How does a small protein grip a surface made of an exposed strand and a neighbouring helix, where acidic and basic side chains crowd around a few hydrophobic ones? Polar groups that lose their water need new partners, and nonpolar groups need a close fit. This is the problem posed by a site on ArsN2, an arsenic resistance N-acetyltransferase from Halobacteria.

Target sequence: MTDSSITLRKADAADADRVEALLKANGLPHSDVRLESGRFFVASADAAVVGIGGVETYGSNGLLRSVVVPESKRGRGYGTSLCDALEDRAQANGVETLYLLTTTAAAFFRRRGYEEVERERVPASIRQTTEFADLCPSSATCMRKEL

Starting binder, a 68-residue minibinder: RNFRLSSMEEDGYYINVLVARKGGREYRLPFKVPKGASEEEVRRVLRQVAPYLSREDFEELFRRVPRR

A model of the two together, with the target as the first chain:
């Protein structure tokens, strides 16, 4: 188990500039992030922001998206702790299967127990999200994990 | 250590999920702690999860649970 303790909180309007900057710096879409929806989170350790990430819920299926650890905070286990916390949040909200798309982090998510899945096997509610529709290029790997 | 903890701050509480492994089983144990809780209050809340932890792990969990 990880030794890096973090606390999540729901992102709010005061977080907007930081969230946009982090997503932009990591080449991720930032125009569709809805902070007021309650589906986006900020992770803190010792009062410092160490990550961000989103979880969208569609019945028993969920979408993990926009997971970022700032470059200055990498290599300290925060990525693992962040994903643990987001998965726990999803499971607490009734999610049984969590999906994601990634171009650069498939190995990381595979080590976390995610498996690659063909897009045809992804539920329609997940396939029709902005994340899946906007990332339809074949370069993104679709993965899932049973929680 | 045979546990992990995730925490979320919401509405004047820390909402926690403890995942503990004991006897070859994994237990997921939600609990919450009010912000500003005293050390005594935190220990009282944690009594409900004590059966799932060694004494050493309980002490470490107590140290990690957010309360401020």
């Amino acid at each position: 188990m990880t030794d890096s303790s973090i606390t999540l909180r729901k992102a709010d309007a005061a977080d907007a500039d930081r969230v946009e900057a982090l997503l932009k710096a990591n080449g991720l879409p930032h125009s569709d992030v809805r902070l007021e929806s309650g589906r986006f989170f900020v992770a803190s350790a010792d009062a410092a922001v160490v990550g961000i990430g989103g979880v969208e819920t569609y019945g028993s299926n969920g979408l993990l998206r926009s997971v970022v650890v700032p470059e200055s905070k990498r290599g300290r286990g925060y990525g693992t702790s962040l994903c643990d916390a987001l998965e726990d949040r999803a499971q607490a909200n009734g999610v049984e299967t969590l999906y994601l798309l990634t171009t650069t982090a498939a190995a990381f998510f595979r080590r976390r127990g995610y498996e690659e899945v063909e897009r045809e096997r992804v539920p329609a509610s997940i396939r029709q999200t902005t994340e899946f529709a906007d990332l339809c290029p074949s370069s993104a790997t679709c993965m899932r994990k049973e929680l | 250590r045979n546990f992990r903890l995730s925490s979320m701050e919401e509405d004047g509480y820390y909402i926690n999920v403890l995942v503990a492994r004991k006897g070859g089983r994994e237990y997921r144990l939600p609990f919450k702690v009010p912000k500003g809780a005293s050390e005594e209050e935190v220990r009282r809340v944690l009594r409900q999860v004590a059966p799932y932890l060694s004494r050493e792990d309980f002490e470490e969990l107590f140290r990690r649970v957010p309360r401020r």

All structures here are computed, as is every judgment that a change strengthens, weakens or preserves binding. Each round makes substitutions in the parent, the best binder so far.

## Round 1

Q: Binder Met8, in the first strand, rests against target Leu8, Lys10, Phe41 and Arg89. Is Met8→Arg predicted to bind at least as well as the parent?

A: No, it falls far short, and no reliable complex emerges. Arginine probably brings an unwelcome charge to a hydrophobic patch bordered by basic residues.

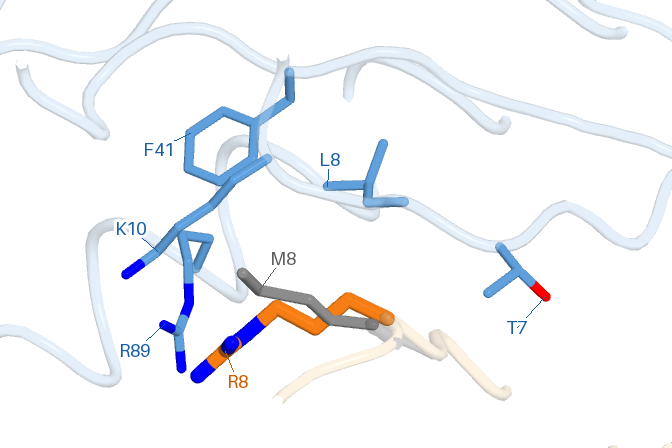
Met8→Arg near target Leu8, Lys10, Phe41 and Arg89, with the old side chain gray, the new one orange and target residues blue. Here and below, any dashes link polar atoms that lie close in one sampled model; the text counts only contacts that most of the models share.

## Round 2

Q: Binder Glu10 forms a salt bridge with target Lys10, while binder Arg64 pairs with target Asp3 and hydrogen-bonds to Ser5. Is the predicted effect of Glu10→Lys with Arg64→Met positive, negative or null?

A: Negative. The new lysine faces a like charge, and methionine only grazes target Ser5. Either lost charge pair could be responsible.

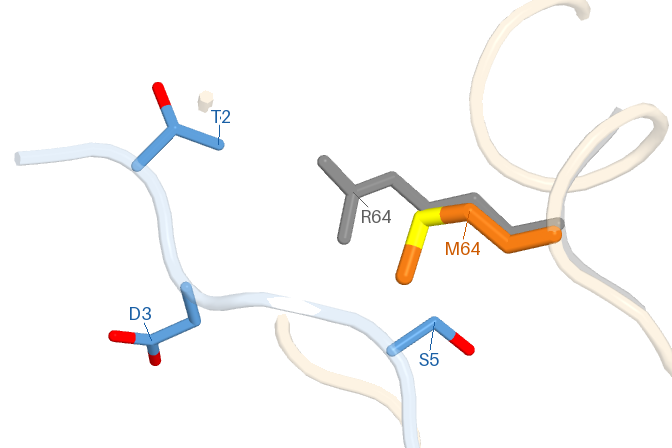
Arg64→Met near target Thr2, Asp3 and Ser5.

## Round 3

Q: Binder Phe3, in the first strand, has no lasting contact with the target. What would you expect from Phe3→Tyr?

A: Expect roughly unchanged binding. Tyrosine finds no steady partner either, so its hydroxyl seems to add nothing. The parent stays.

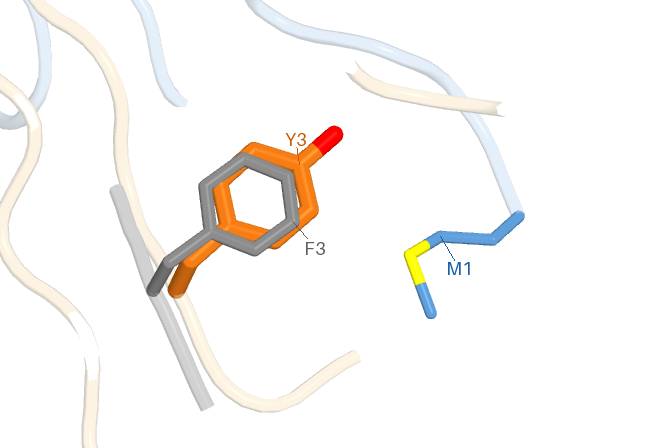
Phe3→Tyr near target Met1.

## Round 4

Q: Binder Val17, in the second strand, lies against target Asp88. Does Val17→Phe equal or beat the parent in predicted binding?

A: No, it falls short. The ring touches target Asp88 and Ala92, but binder Glu10 loses its salt bridge. The extra bulk may disturb the fit nearby.

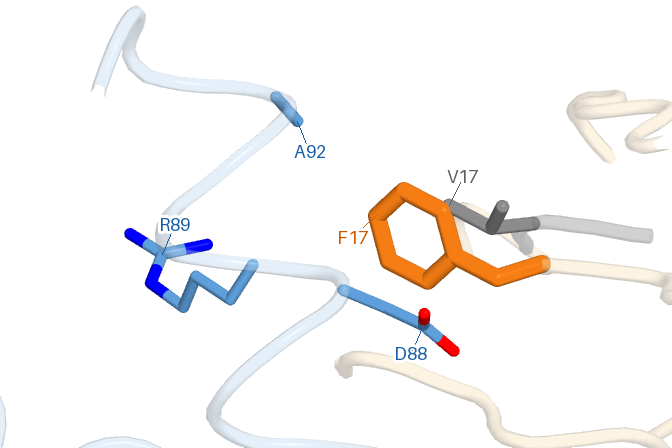
Val17→Phe near target Asp88, Arg89 and Ala92.

## Round 5

Q: Binder Met8 sits among target Leu8, Lys10, Phe41 and Arg89. Is the computed effect of Met8→Leu on affinity positive, negative or null?

A: Positive, and this variant becomes the parent. Leucine keeps target Leu8, Phe41 and Arg89 and trades Lys10 for Arg9. The backbone of binder Ile15 gains a hydrogen bond to target Arg89, while binder Ser6 and Val17 leave target Asp88. A branched, less flexible side chain plausibly fits this patch more snugly.

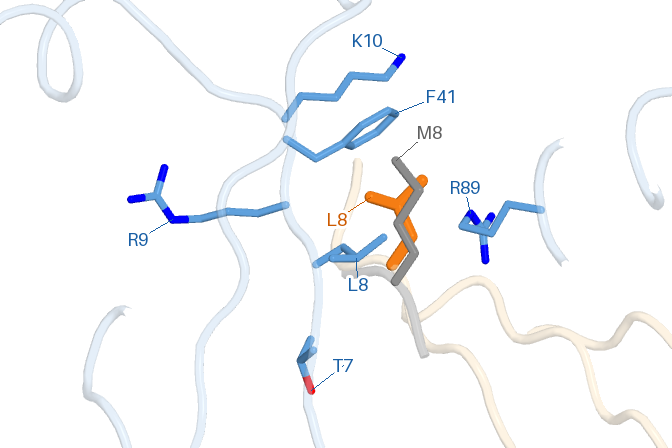
Met8→Leu near target Leu8, Arg9, Lys10, Phe41 and Arg89.

## Round 6

Q: In the binder's first strand, Arg4 touches target Asp84 and pairs with Asp88, and Ser6 touches target Ala85. What would you expect from Arg4→Glu with Ser6→Phe?

A: Expect much weaker binding, with no dependable placement on the target. Glutamate would face acidic residues and phenylalanine may crowd the target helix, but their effects cannot be separated.

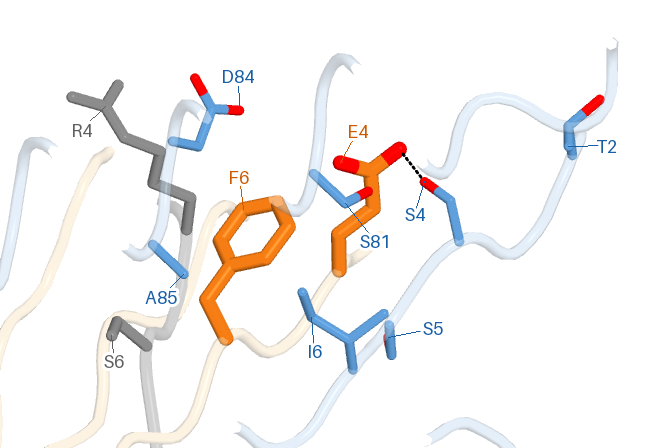
Arg4→Glu and Ser6→Phe near target Ile6, Asp84 and Ala85.

## Round 7

Q: Binder Leu8 contacts target Leu8, Arg9, Phe41 and Arg89, while binder Glu26, in the third strand, has no steady partner. Does Leu8→Met with Glu26→Leu meet the parent's standard in the predictions?

A: No, it falls far below. Methionine resumes its earlier contacts, binder Ile15 loses its hydrogen bond, and Leu26 stays clear of the target. Undoing round 5 probably explains part of the drop, though Leu26 may contribute.

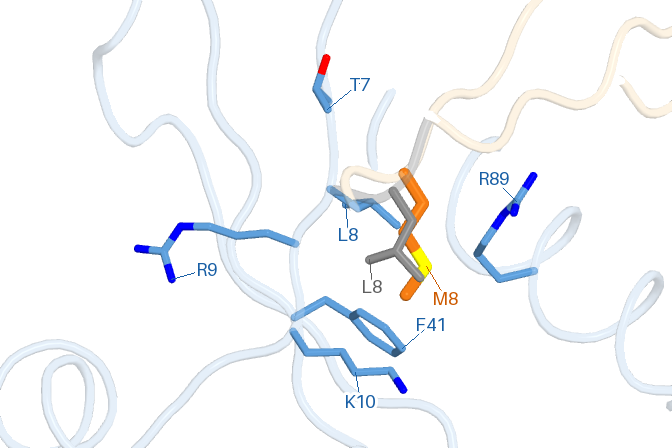
Leu8→Met near target Leu8, Arg9, Lys10, Phe41 and Arg89.

## Round 8

Q: Binder Leu5, in the first strand, makes no persistent target contact. Is the predicted effect of Leu5→Asn positive, negative or null?

A: Strongly negative, and the docking becomes uncertain. The contacts do not explain this. In this parent, leucine may help support the binder's own fold.

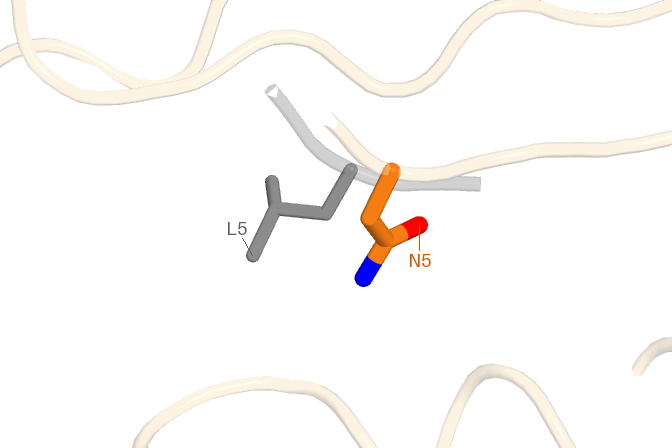
Leu5→Asn, with no target residue close enough to draw.

## Round 9

Q: Binder Glu10 lies along target Lys10 and forms a salt bridge with it. What would you expect from Glu10→Asp?

A: Expect far weaker binding, with no convincing complex. Aspartate keeps the charge but is a methylene shorter and less suited to strands, so reach or backbone preference may matter.

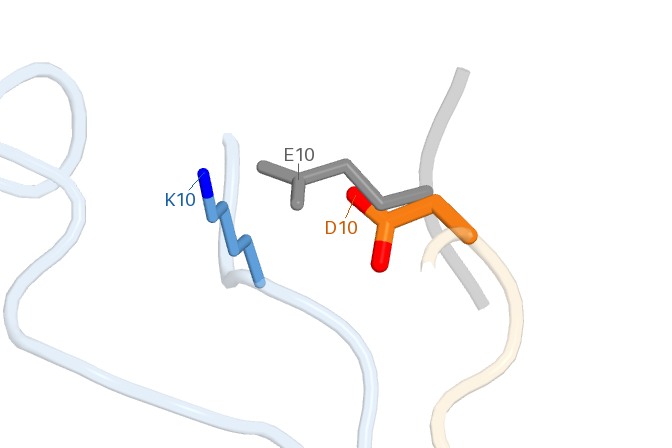
Glu10→Asp near target Lys10.

## Round 10

Q: Binder Arg1 pairs with target Asp3, and binder Arg28, in the third strand, touches and hydrogen-bonds to target Gln91. Is Arg1→Tyr with Arg28→Leu predicted to match or exceed the parent?

A: No, it falls well behind, and its position on the target is unresolved. Removing positive charges from an acidic region is a plausible cause, but neither substitution can be singled out.

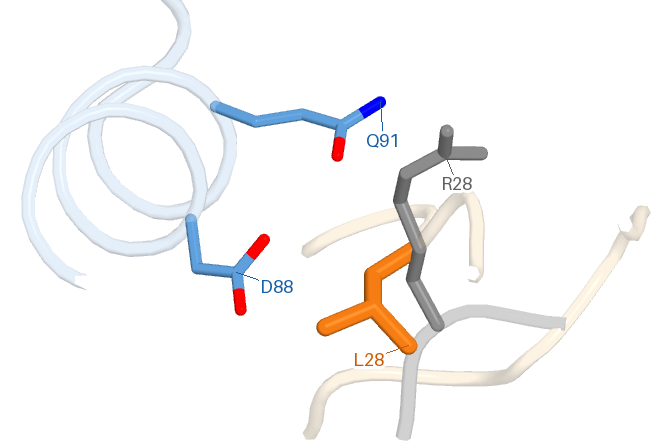
Arg28→Leu near target Asp88 and Gln91.

## Round 11

Q: Binder Val17 now touches target Ala92. Is the modelled effect of Val17→Thr on affinity positive, negative or null?

A: Positive, giving a new parent. Threonine hydrogen-bonds to target Asp88 and the binder shifts. Binder Leu5 gains a backbone hydrogen bond to target Ser5, and binder Ser6 bonds to the backbone of target Ile6, although binder Arg4 loses its salt bridge. Threonine is about valine's size, and its hydroxyl probably suits this polar spot.

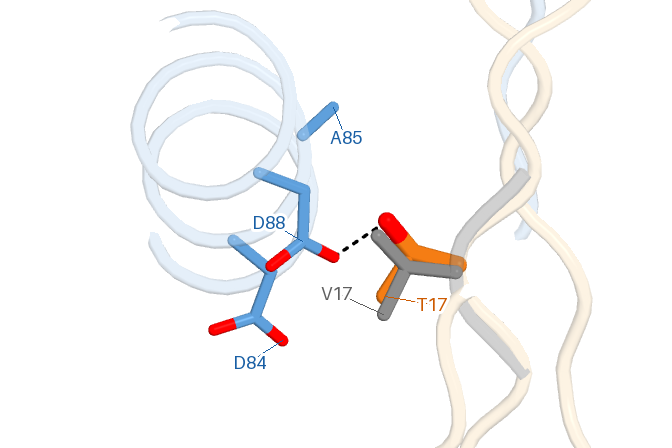
Val17→Thr near target Asp84, Ala85 and Asp88.

## Round 12

Q: The backbone of binder Leu5 bonds to target Ser5, and binder Pro30, in the third strand, rests on target Asp88. What would you expect from Leu5→Asn with Pro30→Asn?

A: Expect stronger binding, probably, and both substitutions are carried forward. Asn5 only brushes target Ser5 and Ile6, and Asn30 brushes target Ala92. The binder moves again, restoring its Arg4 salt bridge to target Asp88 and its Ser6 contact with target Ala85.

That repositioning may explain the gain, but neither substitution can take the credit alone. Leu5→Asn fared badly in round 8, so its effect appears to depend on the surrounding sequence.

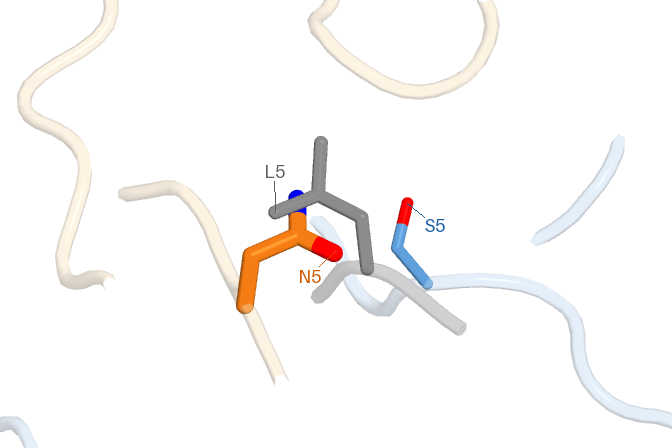
Leu5→Asn near target Ser5.

## Round 13

Q: Binder Ser7 touches target Thr7 and pairs backbone to backbone with target Ile6 and Leu8. Is Ser7→Thr predicted to be at least the parent's equal?

A: Yes, it roughly matches it, and the parent is retained. Threonine keeps the Thr7 contact and Leu8 pairing but loses the Ile6 bond, while binder Ser6 gains a hydrogen bond to target Asp88. These changes may offset each other.

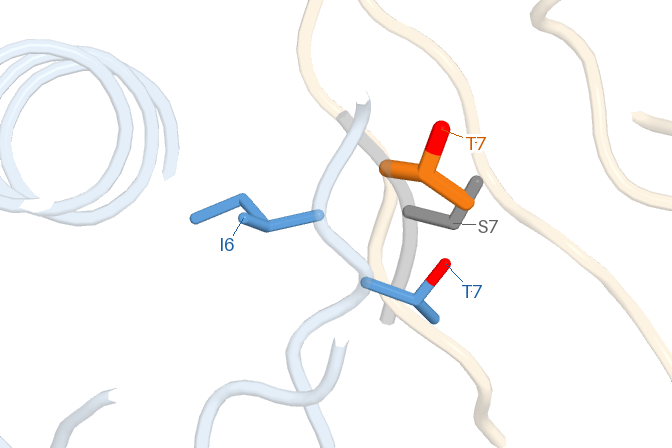
Ser7→Thr near target Ile6 and Thr7.

## Round 14

Q: Binder Ser6 nestles against target Ile6 and Ala85. Is the predicted effect of Ser6→Arg positive, negative or null?

A: Sharply negative, with no trustworthy bound arrangement. Despite the target's nearby aspartates, there is probably too little room for arginine, which would also fit the result with phenylalanine in round 6.

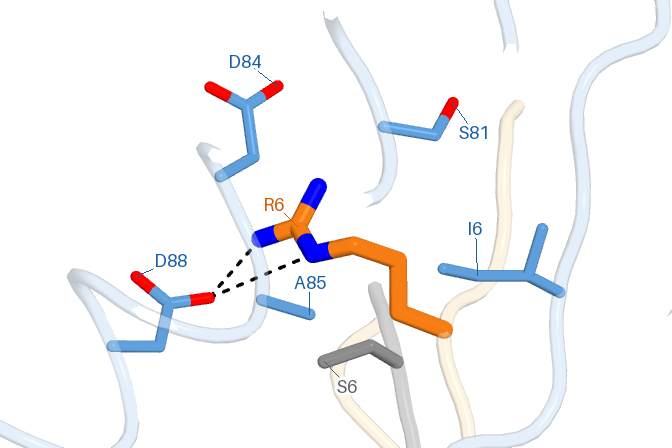
Ser6→Arg near target Ile6, Asp84, Ala85 and Asp88.

## Round 15

Q: Binder Glu26 has no steady contact with the target. What would you expect from Glu26→Arg?

A: Expect about the same binding, so the parent stays. Arginine also remains out of contact, which probably explains why the charge reversal is tolerated. Additions elsewhere, including a salt bridge from binder Arg4 to target Asp84, bring no clear benefit.

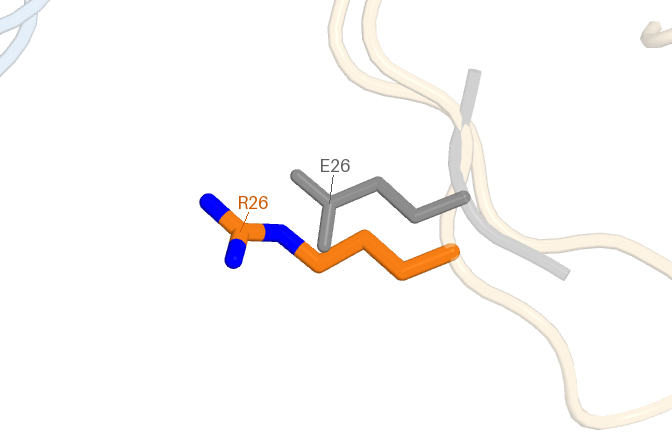
Glu26→Arg, with no target residue close enough to draw.

## Round 16

Q: Binder Arg28 now forms a salt bridge with target Asp88 as well as touching and hydrogen-bonding to Gln91. Does Arg28→Thr reach the parent's predicted binding?

A: No, it falls short. Threonine keeps a hydrogen bond to target Gln91 but loses the salt bridge, and binder Glu60 ends up near the like charge of target Asp3. Arginine's length and charge both seem useful here.

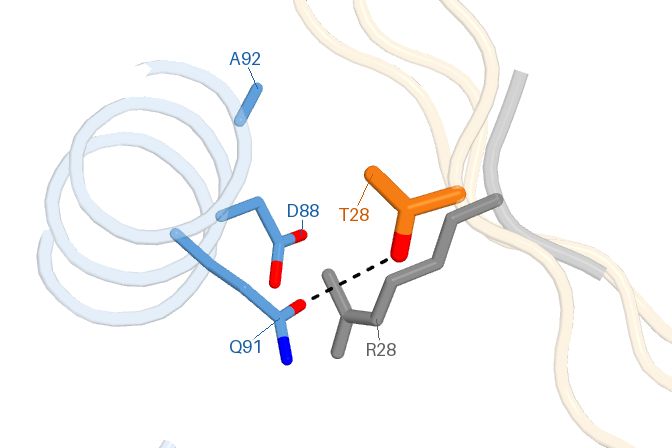
Arg28→Thr near target Asp88, Gln91 and Ala92.

## Round 17

Q: Binder Tyr14, in the second strand, leans on target Thr7. Is the computed effect of Tyr14→Asn positive, negative or null?

A: Negative, by a wide margin. Asparagine makes no lasting target contact and the binder shifts. The broad ring probably helps seat the binder against the target strand.

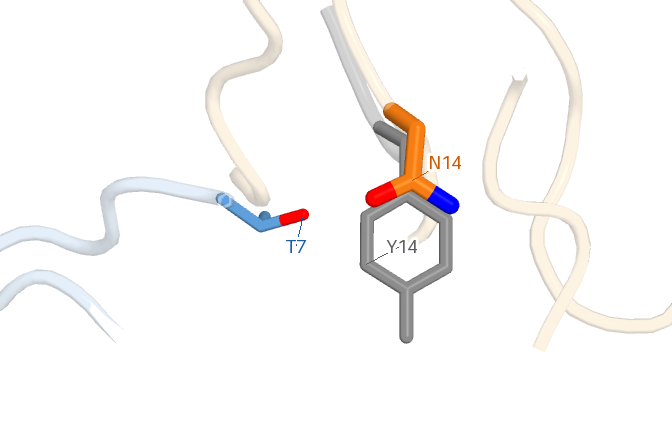
Tyr14→Asn near target Thr7.

## Round 18

Q: Binder Glu9 pairs through its backbone with target Leu8. What would you expect from Glu9→Asp?

A: Expect much weaker binding, with no well-defined complex. Side-chain contacts offer no explanation. Aspartate's poor fit to strand geometry may unsettle the backbone pairing.

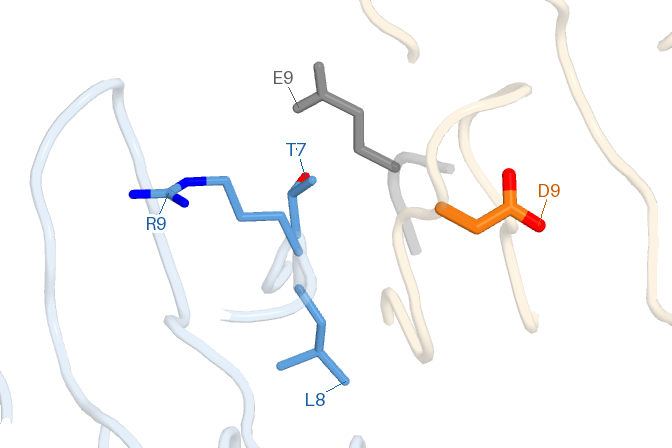
Glu9→Asp near target Thr7, Leu8 and Arg9.

## Round 19

Q: Binder Arg28 engages target Asp88 and Gln91. Binder Arg64, in the second helix, hydrogen-bonds to target Ser5 and the backbone of Asp3. Is Arg28→Asn with Arg64→Tyr predicted to do at least as well as the parent?

A: No, it does far worse. Asparagine scarcely reaches target Gln91, and tyrosine touches target Ser5 without the hydrogen bonds. Round 16 suggests that losing Arg28 is costly, but Tyr64's share is unknown.

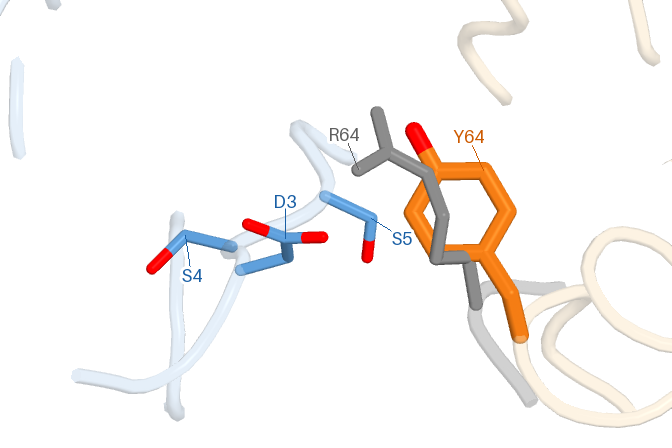
Arg64→Tyr near target Asp3, Ser4 and Ser5.

## What the target asks of a binder

The best design comes from round 12 and carries Leu5→Asn, Met8→Leu, Val17→Thr and Pro30→Asn. Its interface is modelled with confidence, and its predicted binding is far better than that of the starting binder.

Final sequence: RNFRNSSLEEDGYYINTLVARKGGREYRLNFKVPKGASEEEVRRVLRQVAPYLSREDFEELFRRVPRR

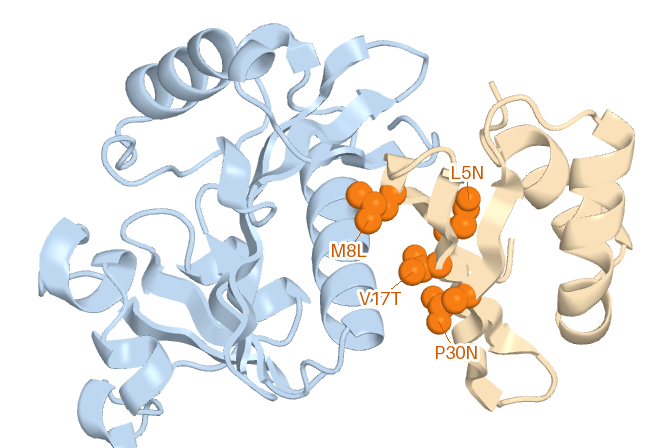
The final complex, with the target pale blue, the binder pale orange and side chains that differ from the start as orange spheres.

The predictions favor a binder strand that pairs with target Ile6 and Leu8 through binder positions 7 and 9. Serine or threonine serves at 7, and glutamate is preferred at 9. Along that strand, they favor a small residue at 6, leucine at 8 against target Leu8, Phe41 and Arg89, and glutamate at 10 to reach target Lys10.

In the neighbouring strands, they favor tyrosine at binder position 14 over target Thr7, a small polar threonine at 17, and arginine at 28 for target Asp88 and Gln91. Binder Arg1 and Arg64 meet the target's N-terminal loop, and binder Arg4 pairs with target Asp88. These look worth keeping, although each was changed only alongside another residue. The asparagines at 5 and 30 are supported only as a pair, with Thr17 present.

The predictions disfavor bulk at binder positions 6 and 17, positive charge at 8, aspartate at 9 or 10, and shorter, neutral replacements at 14 or 28.